The site on the cell division protein ZapA, from an Acidobacteriota bacterium, poses a mixed chemical problem. A short loop with exposed backbone lies beside a patch of aliphatic side chains, and these give way to a helical face crowded with acids and bases. An antibody Fv spanning it has to cover the greasy surface while accommodating the charges next door. The structures and binding effects described here are all computed, and none has been measured.

The target sequence: MDNHSHAVNVKIYNHSYSIRANDGNAERAQRLADLVDQRMREIAVGALTSDTLKIAILAALHIADELDKANSRYDELNQQIASKSSELAEMLDQAIKTAK

The starting Fv: VH: QVQLVQSGAEVKKPGSSVKVSCKASGYTFSSYFIHWVRQAPGQGLEWMGWILPELDVPQYNEKFKGRVTITADKSTSTAYMELSSLRSEDTAVYYCARGFTTFDYWGQGTTVTVSS VL: DIQMTQSPSSLSASVGDRVTITCKASQNIKGALAWYQQKPGKAPKSLISSASILQSGVPSRFSGSGSGTDFTLTISSLQPEDFATYFCQQDRKYPLTFGQGTKVEIK

Backbone model:
């Protein structure tokens, strides 16, 4: 029996929300909520403001920065893999020529 | 051409306050974080806090919270850092720097000397 | 707070030498590391961000590597203008923190 959604209660910056998660993915929804909550609290500790919207925007900017850095590292790894593949192909070509 | 130009050197007595300015040019001032970083003589760098002028929200290193105030004036494209209750260990060069969490442009530095 | 420890604290090298400087984080910072160069009486200059991304205008003899807790700045062929102090900085977590610096002297 497919259960299409379950209510998950998450707590973000002292507020509770009911979010529905597909296929019982409640643990993942909780981890993502904890990530957002943690980032907001990290900003708020040093910030001289009670404006929760500004705190949320700053947290979102920092989460977006982490995502952008992760994407950049992924692209760099792909370029290294392509370079190593080309080096291996050249080494194999040279070995074939030498065997002839 | 991005520039950050800071106010001149200061000599201060213990217990007083200092306010350092950082005038930005060559970019959209309100859209970038401005950080303050200090360097005591012969020492490494210490992050003090930042402000995002668009939101008018500063964040401080807890070490300095209560003594430091970081502000920005969008009309003059100038950021300010004020440090109060000065002590001799606050003797340092104070830099403003632009960047999100790493710093791509720095001011020339402002030497603050705290002595009796 | 995340402590950043550099080694060595100073070194002397000749023009043309390969120089490596290490930076160790007290906890996992993934790739959130920057390198700066500072000459006497001057503000720091950005060299590398995200552990390995060379900043605009920085000579290709500079390179960075590492992930997690251990990071390296390499100068492949030291030039006279590379006499400076080098700092690492983590940007994983506030407060932002710097290594204590490595002074590179040219013989």
């Amino acid at each position: 029996m497919d259960n299409h959604s379950h209510a998950v209660n998450v707590k973000i910056y002292n507020h509770s929300y009911s979010i529905r998660a597909n296929d019982g993915n409640a643990e993942r929804a909780q981890r993502l909520a904890d990530l957002v909550d943690q980032r907001m609290r990290e900003i708020a500790v040093g910030a001289l403001t009670s404006d929760t919207l500004k705190i949320a925007i700053l947290a979102a900017l920092h989460i977006a920065d982490e995502l952008d850095k992760a994407n950049s590292r992924y692209d760099e790894l792909n370029q290294q893999i392509a370079s190593k593949s080309s080096e291996l192909a050249e080494m194999l070509d040279q070995a074939i020529k030498t065997a002839k | 051409q991005v520039q950050l130009v800071q106010s001149g050197a200061e000599v201060k007595k213990p217990g007083s306050s200092v306010k350092v300015s950082c005038k930005a040019s060559g970019y959209t001032f309100s859209s970038y974080f401005i950080h303050w970083v200090r360097q005591a003589p012969g020492q490494g760098l210490e992050w003090m806090g930042w402000i995002l002028p668009e939101l008018d929200v500063p964040q401080y290193n807890e070490k300095f919270k209560g003594r430091v105030t970081i502000t920005a004036d969008k009309s003059t494209s100038t950021a300010y850092m004020e440090l109060s209750s000065l002590r001799s260990e606050d003797t340092a060069v104070y830099y403003c720097a632009r960047g999100f969490t790493t710093f791509d442009y720095w001011g020339q530095g402002t030497t603050v000397t705290v002595s009796s | 707070d995340i402590q950043m420890t550099q080694s060595p604290s100073s070194l002397s090298a000749s023009v043309g030498d390969r120089v490596t400087i290490t930076c160790k984080a007290s906890q996992n910072i993934k790739g959130a590391l920057a390198w700066y160069q500072q000459k006497p009486g001057k503000a720091p200059k950005s060299l590398i961000s995200s552990a390995s991304i060379l900043q605009s205008g920085v000579p290709s003899r500079f390179s960075g590597s590492g992930s997690g807790t251990d990071f390296t700045l390499t100068i492949s062929s030291l030039q006279p203008e590379d006499f400076a102090t080098y700092f690492c900085q983590q940007d994983r977590k506030y407060p932002l923190t710097f290594g204590q610096g490595t002074k590179v002297e040219i013989k």

Numbering runs sequentially along each chain. Antibody residues are marked heavy-chain or light-chain, and all others belong to ZapA. Each design is compared with the template, the best design up to that point, which is initially the starting Fv.

Heavy-chain V57A/F100W with light-chain S50A/Y94D is expected to lower affinity sharply. In the template, heavy-chain Val57 rests against Thr49, Lys54 and Leu58, heavy-chain Phe100 covers Leu61, His62 and Asp65, and light-chain Tyr94 hydrogen-bonds to His62. Light-chain Ser50 only grazes the target. With so much of the interface altered, no reliable pose emerges and no single mutation can be blamed.

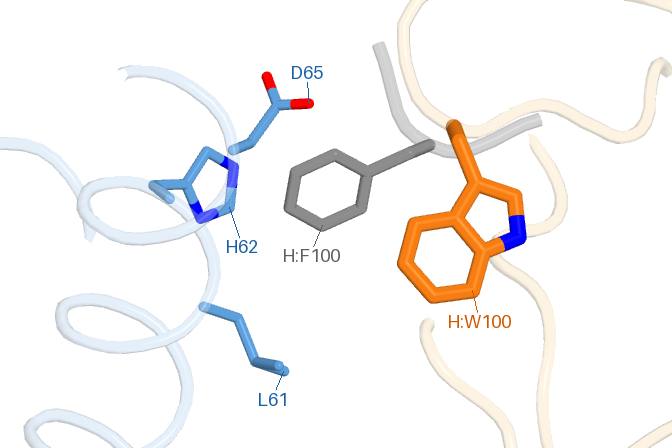
Heavy-chain F100W laid onto the template's pose near Leu61, His62 and Asp65, with the old side chain gray, the new one orange and target residues blue. In every panel, a dashed line is a polar contact in that particular model; the text counts only contacts that most of the models share.

Next to the template, the heavy-chain F100G variant is predicted to bind far worse. Glycine removes the CDR-H3 ring that lies across Leu61, His62 and Asp65, and the complex no longer models convincingly. Lost packing is the likely cause, perhaps compounded by a floppier loop.

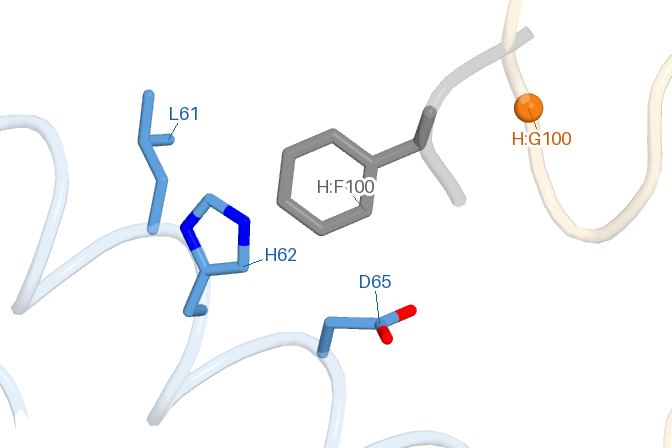
Heavy-chain F100G laid onto the template's pose, with Leu61, His62 and Asp65.

With heavy-chain Q59L, the Fv may well bind more avidly, by prediction. This CDR-H2 glutamine hydrogen-bonds to the backbone of Glu42 and Ile43 and lies against Gly46 and Ala47. Leucine gives up the hydrogen bonds, keeps the packing and extends it to Ile43. Burying hydrocarbon here apparently pays better than burying an amide, which must first shed water. This design becomes the template.

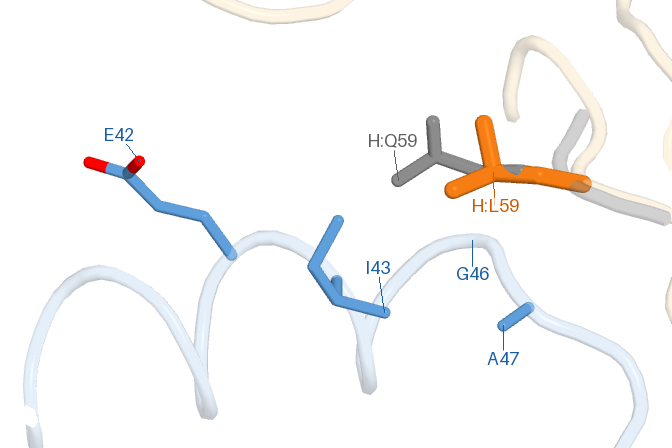
Heavy-chain Q59L with Glu42, Ile43, Gly46 and Ala47.

Versus the template, heavy-chain T101N is modelled to bind about equally well. The threonine, hydrogen-bonded to Lys69 in the starting Fv, now only brushes His62, Asp65 and Lys69, and asparagine brushes just His62. Little seems to be at stake between these small polar residues, and threonine stays.

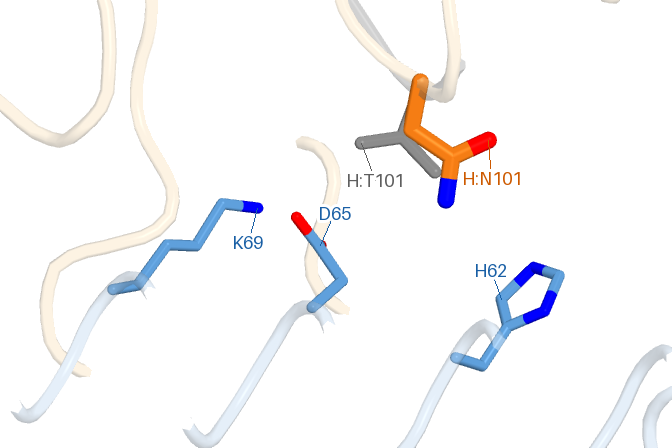
Heavy-chain T101N with His62, Asp65 and Lys69.

In this Fv, heavy-chain S31I/L55F/V57I/L59Q greatly reduces predicted binding. Heavy-chain Ser31 has no steady contact, but heavy-chain Leu55 and Val57 both sit on Leu58, and enlarging them together could crowd it. Undoing the leucine at heavy-chain 59 presumably costs something too, though there is no trustworthy pose to check.

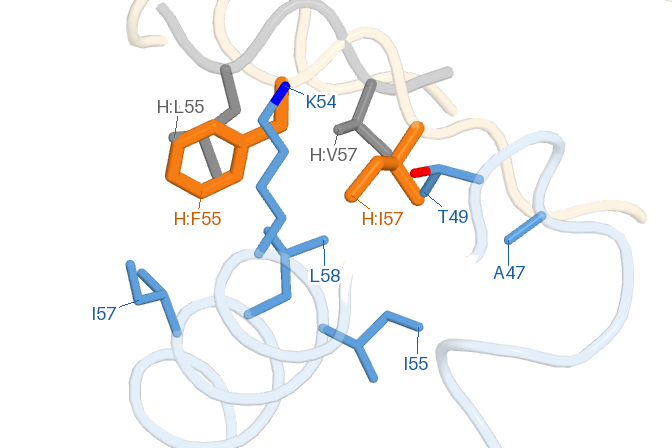
Heavy-chain V57I and L55F with Ala47, Thr49, Lys54, Ile55, Ile57 and Leu58.

Heavy-chain V57E/L59Q/F100Y with light-chain I53Y is expected to weaken affinity severely. Light-chain Ile53 makes no lasting contact, while the heavy-chain mutations all add polarity to packing positions. A glutamate at heavy-chain 57 could in principle pair with Lys54, but it would also press a charge against Leu58. No dependable pose is found, so this remains conjecture.

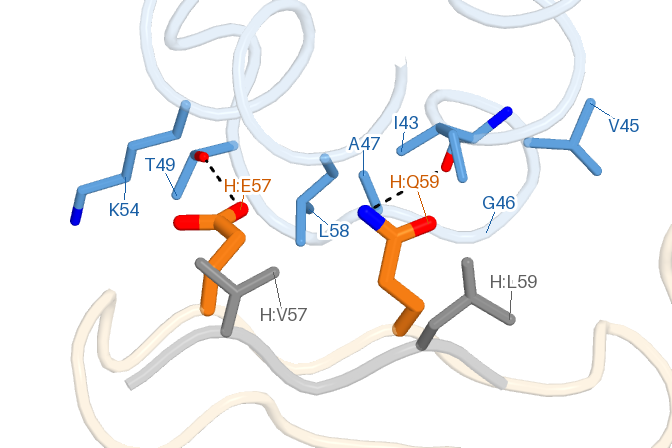
Heavy-chain V57E and L59Q with Ile43, Val45, Gly46, Ala47, Thr49, Lys54 and Leu58.

Compared with the template, the heavy-chain P58F variant is computed to bind much worse. Phenylalanine keeps both the packing and the backbone hydrogen bond that proline makes with Leu48, so the damage shows up nearby. Heavy-chain Leu55 slips from Leu58 to Ile57, heavy-chain Leu59 leaves Ile43, and heavy-chain Lys65 loses its hydrogen bond to the Val45 backbone. Proline probably holds CDR-H2 in a shape that seats its neighbors.

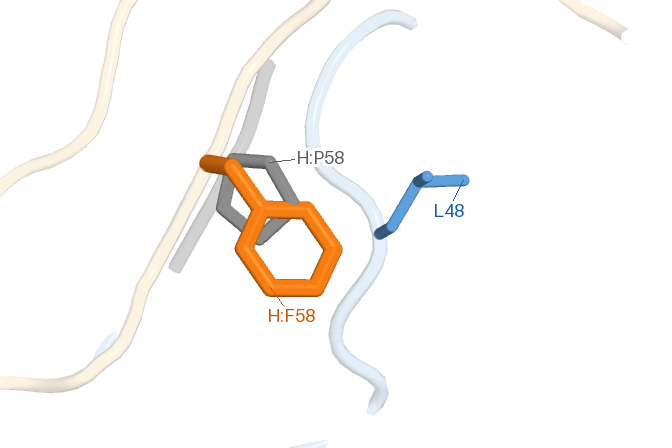
Heavy-chain P58F with Leu48.

With heavy-chain F29S/V57I and light-chain I53R/R92L, the model suggests less avid binding. Heavy-chain 29 has no steady contact either way. Light-chain Arg53 gains a salt bridge to Asp68, while light-chain Leu92 forfeits the one to Glu66. Heavy-chain Ile57 keeps Lys54 and Leu58 but loses Thr49, and heavy-chain Leu55 and Leu59 come off Leu58 and Ile43. The loosened CDR-H2 packing may be the main cost.

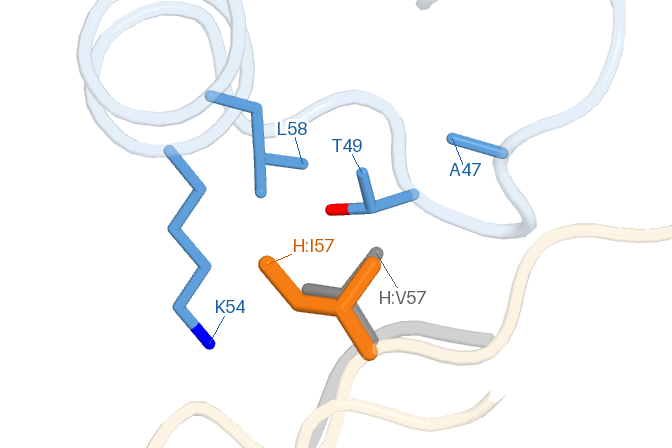
Heavy-chain V57I with Ala47, Thr49, Lys54 and Leu58.

Against the template, heavy-chain L55I/L59I with light-chain S50E/D91N is predicted to bind far worse. The isoleucines branch closer to the backbone than the leucines that fit against Leu58 and Ile43. Light-chain Asn91 cannot keep the aspartate's salt bridge to Lys69, and light-chain Glu50 adds charge near Lys69 and Arg73. Without a credible pose, these effects cannot be separated.

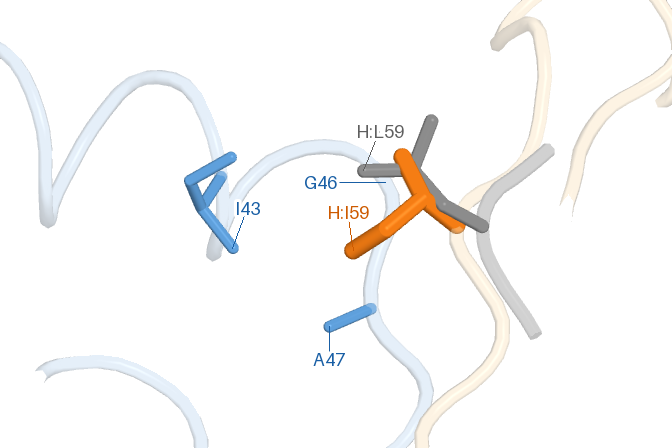
Heavy-chain L59I with Ile43, Gly46 and Ala47.

Light-chain R92D does not appreciably alter predicted binding. The CDR-L3 arginine forms a salt bridge with Glu66 but also sits near the like charge of Arg39, whereas aspartate makes no steady contact. Attraction and repulsion may roughly cancel, which also argues against the lost bridge explaining the earlier R92L-containing design. The template keeps arginine.

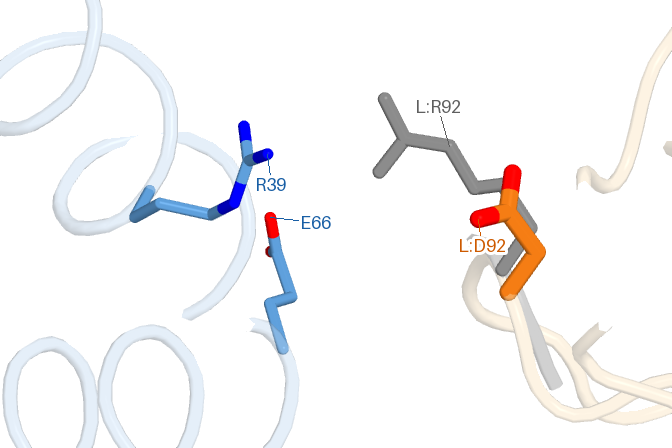
Light-chain R92D with Arg39 and Glu66.

Light-chain S50N/I53R is expected to raise affinity. In CDR-L2, the serine only skims Lys69 and Arg73, while asparagine settles against Lys69. Light-chain Arg53, like the isoleucine before it, has no steady partner, and its earlier bridge to Asp68 does not reappear. The contacts point to the asparagine, but neither mutation is tested alone. Both enter the template.

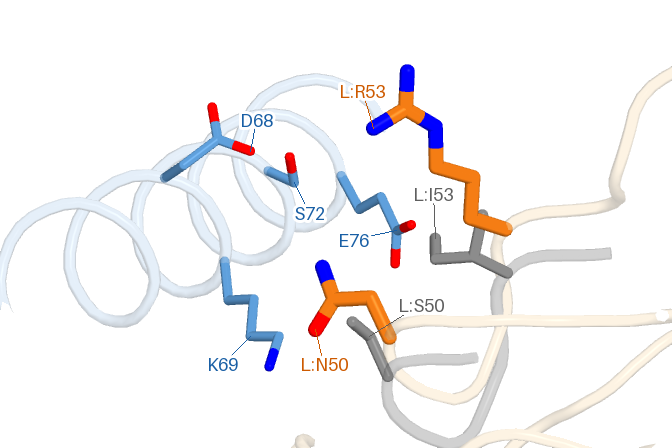
Light-chain S50N and I53R with Asp68, Lys69, Ser72 and Glu76.

Next to this template, the light-chain K30D variant should bind about equally well, as modelled. Neither lysine nor aspartate at this CDR-L1 position holds a contact with ZapA, so the reversed charge is probably left to solvent. The mutation is not carried forward.

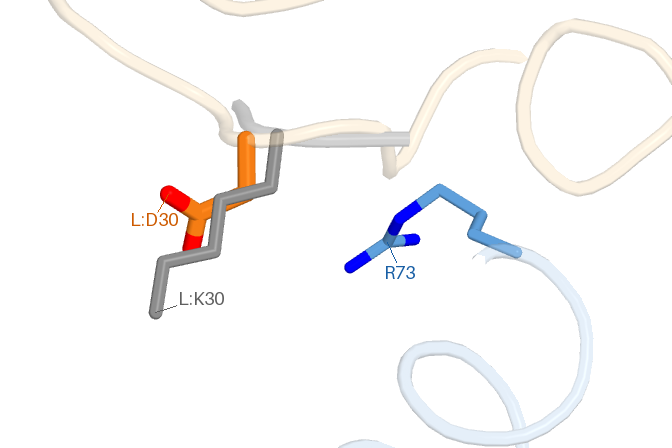
Light-chain K30D with Arg73.

With heavy-chain L59R/F100Y and light-chain A32D/N50E, the Fv is predicted to bind far less avidly. Light-chain Asp32 gains a salt bridge to Lys69, but light-chain Glu50 only grazes that lysine and Ser72. Heavy-chain Arg59 retains Gly46 while losing Ile43 and Ala47, and heavy-chain Tyr100 retains Asp65 while losing Leu61 and His62. Hydrogen bonds from heavy-chain Tyr60 and Lys65 to the backbone of Gly46 and Val45 also go. The new ion pair seems poor compensation for so much lost fit.

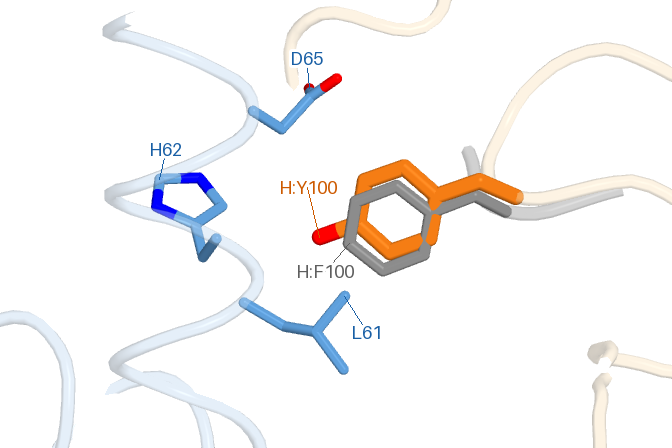
Heavy-chain F100Y with Leu61, His62 and Asp65.

Versus the template, heavy-chain W50E/T101S with light-chain N50D/K93L is computed to bind far worse. Heavy-chain Trp50 lies on Leu58, whereas glutamate merely brushes His62. Light-chain Asp50 still rests on Lys69, and heavy-chain 101 and light-chain 93 remain marginal. Some packing appears elsewhere, but heavy-chain Pro58 lets go of Leu48 and light-chain Ser52 loses a hydrogen bond to Arg73. Trading an indole for a charge beside Leu58 is the likeliest cause, though unproven.

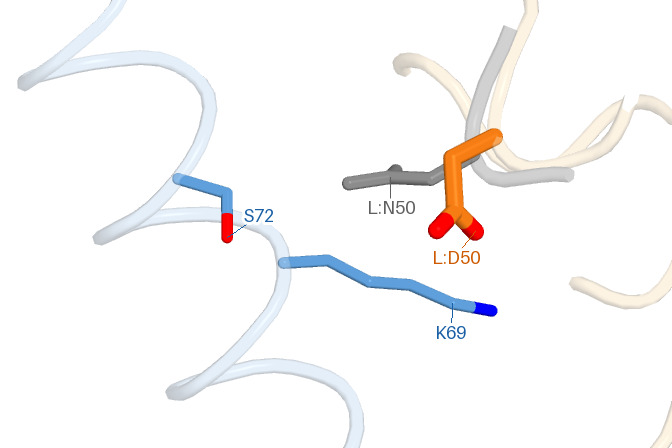
Light-chain N50D with Lys69 and Ser72.

Heavy-chain L52F/P58I/L59G with light-chain Y94W reduces modelled binding. Heavy-chain 52 stays peripheral and heavy-chain Ile58 keeps its hold on Leu48, but glycine at heavy-chain 59 gives up the packing on Ile43, Gly46 and Ala47. Heavy-chain Trp50 and Val57 both leave Leu58. Light-chain Trp94 lies against His62 without the tyrosine's hydrogen bond. Several small losses probably add up.

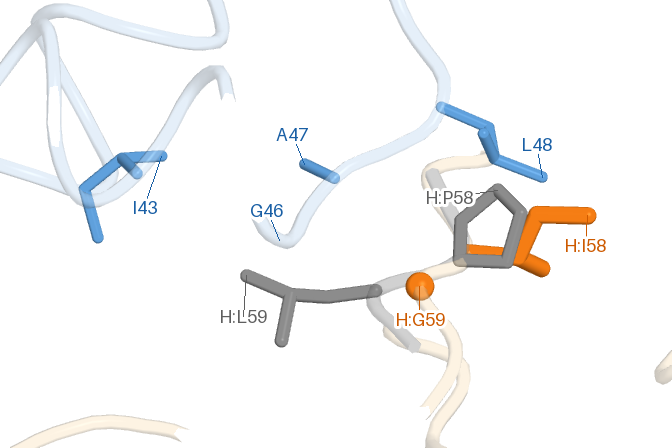
Heavy-chain P58I and L59G with Ile43, Gly46, Ala47 and Leu48.

Light-chain Y94F is expected to lower affinity steeply. It removes only a hydroxyl from the ring that packs against and hydrogen-bonds to His62, yet no convincing pose survives. The hydroxyl appears important, although the tryptophan-containing design keeps a pose without that bond, so the contacts do not fully explain the size of the drop.

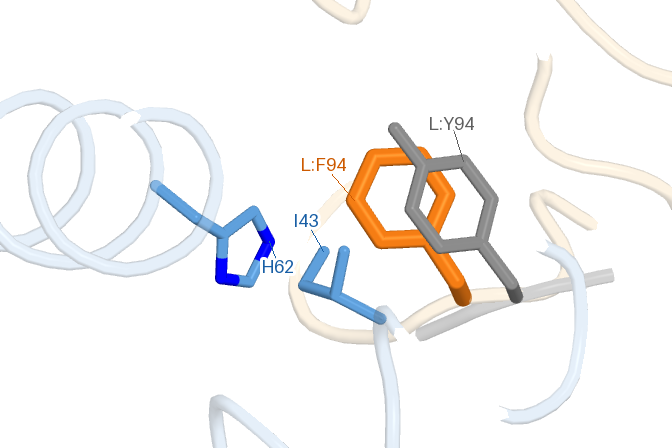
Light-chain Y94F with Ile43 and His62.

Relative to the template, heavy-chain F33W/F100M with light-chain A32Q/S52F is predicted to bind better. Heavy-chain Trp33 lies on Leu61 where phenylalanine lay on Leu58, and heavy-chain Met100 preserves the packing on Leu61, His62 and Asp65. Light-chain Gln32 just reaches Glu66, Lys69 and Arg73. Light-chain Phe52 exchanges serine's hydrogen bonds to Arg73 and Glu76 for packing across both and Ser72, while light-chain Asn50 and Arg53 gain hydrogen bonds to Arg73 and Ser72, respectively. Broader coverage of the helix plausibly explains the gain, but the credit belongs to the set, which is kept.

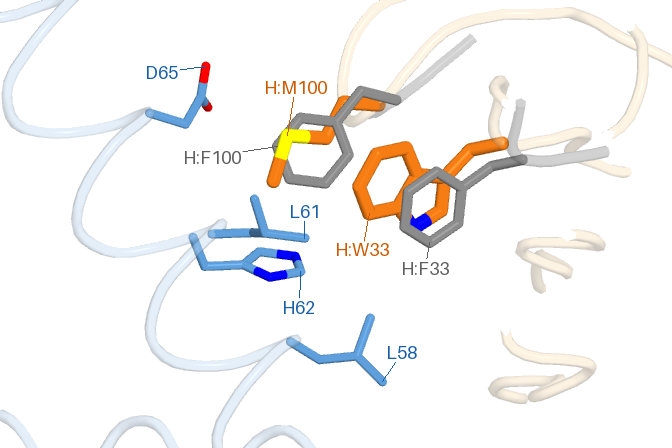
Heavy-chain F100M and F33W with Leu58, Leu61, His62 and Asp65.

This is the best design overall, carrying heavy-chain F33W/Q59L/F100M and light-chain A32Q/S50N/S52F/I53R. It is predicted to bind far better than the starting Fv, with moderate confidence in the modelled interface.

Its sequence: VH: QVQLVQSGAEVKKPGSSVKVSCKASGYTFSSYWIHWVRQAPGQGLEWMGWILPELDVPLYNEKFKGRVTITADKSTSTAYMELSSLRSEDTAVYYCARGMTTFDYWGQGTTVTVSS VL: DIQMTQSPSSLSASVGDRVTITCKASQNIKGQLAWYQQKPGKAPKSLISNAFRLQSGVPSRFSGSGSGTDFTLTISSLQPEDFATYFCQQDRKYPLTFGQGTKVEIK

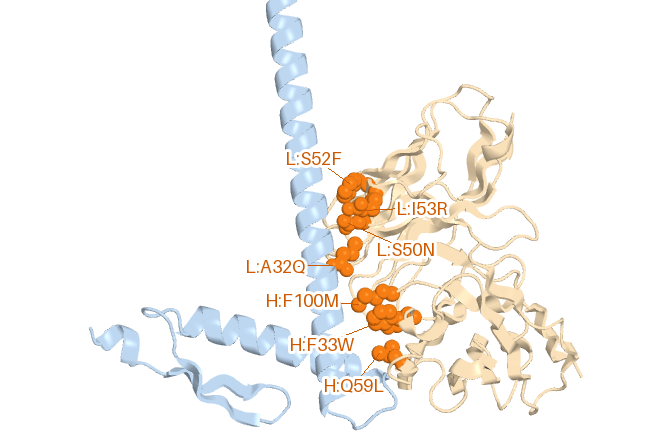
The whole final complex, with ZapA pale blue, the Fv pale orange and side chains that differ from the start as orange spheres.

For this target, the predictions favor well-fitted nonpolar cover from the heavy chain: Trp50, Leu55 and Val57 around the target's Leu58, leucine at heavy-chain 59 against Ile43, Gly46 and Ala47, and a substantial hydrophobic residue at heavy-chain 100 over Leu61 and His62, with methionine there and tryptophan at heavy-chain 33 in the best design. Heavy-chain Pro58 and Tyr60 meet the backbone of Leu48 and Gly46, and the proline seems needed for its shape.

From the light chain, they favor Tyr94 with its hydroxyl on His62, and Asn50, Phe52 and Arg53 as a group along Lys69 to Glu76. The best design also keeps light-chain Asp91 paired with Lys69, though that is never tested alone. Light-chain 30 and 92 tolerate charge reversal, and heavy-chain 101 accepts asparagine. The predictions argue against glycine or charge at the heavy-chain packing positions, against reshaping CDR-H2, and against buying a salt bridge at the expense of hydrophobic fit.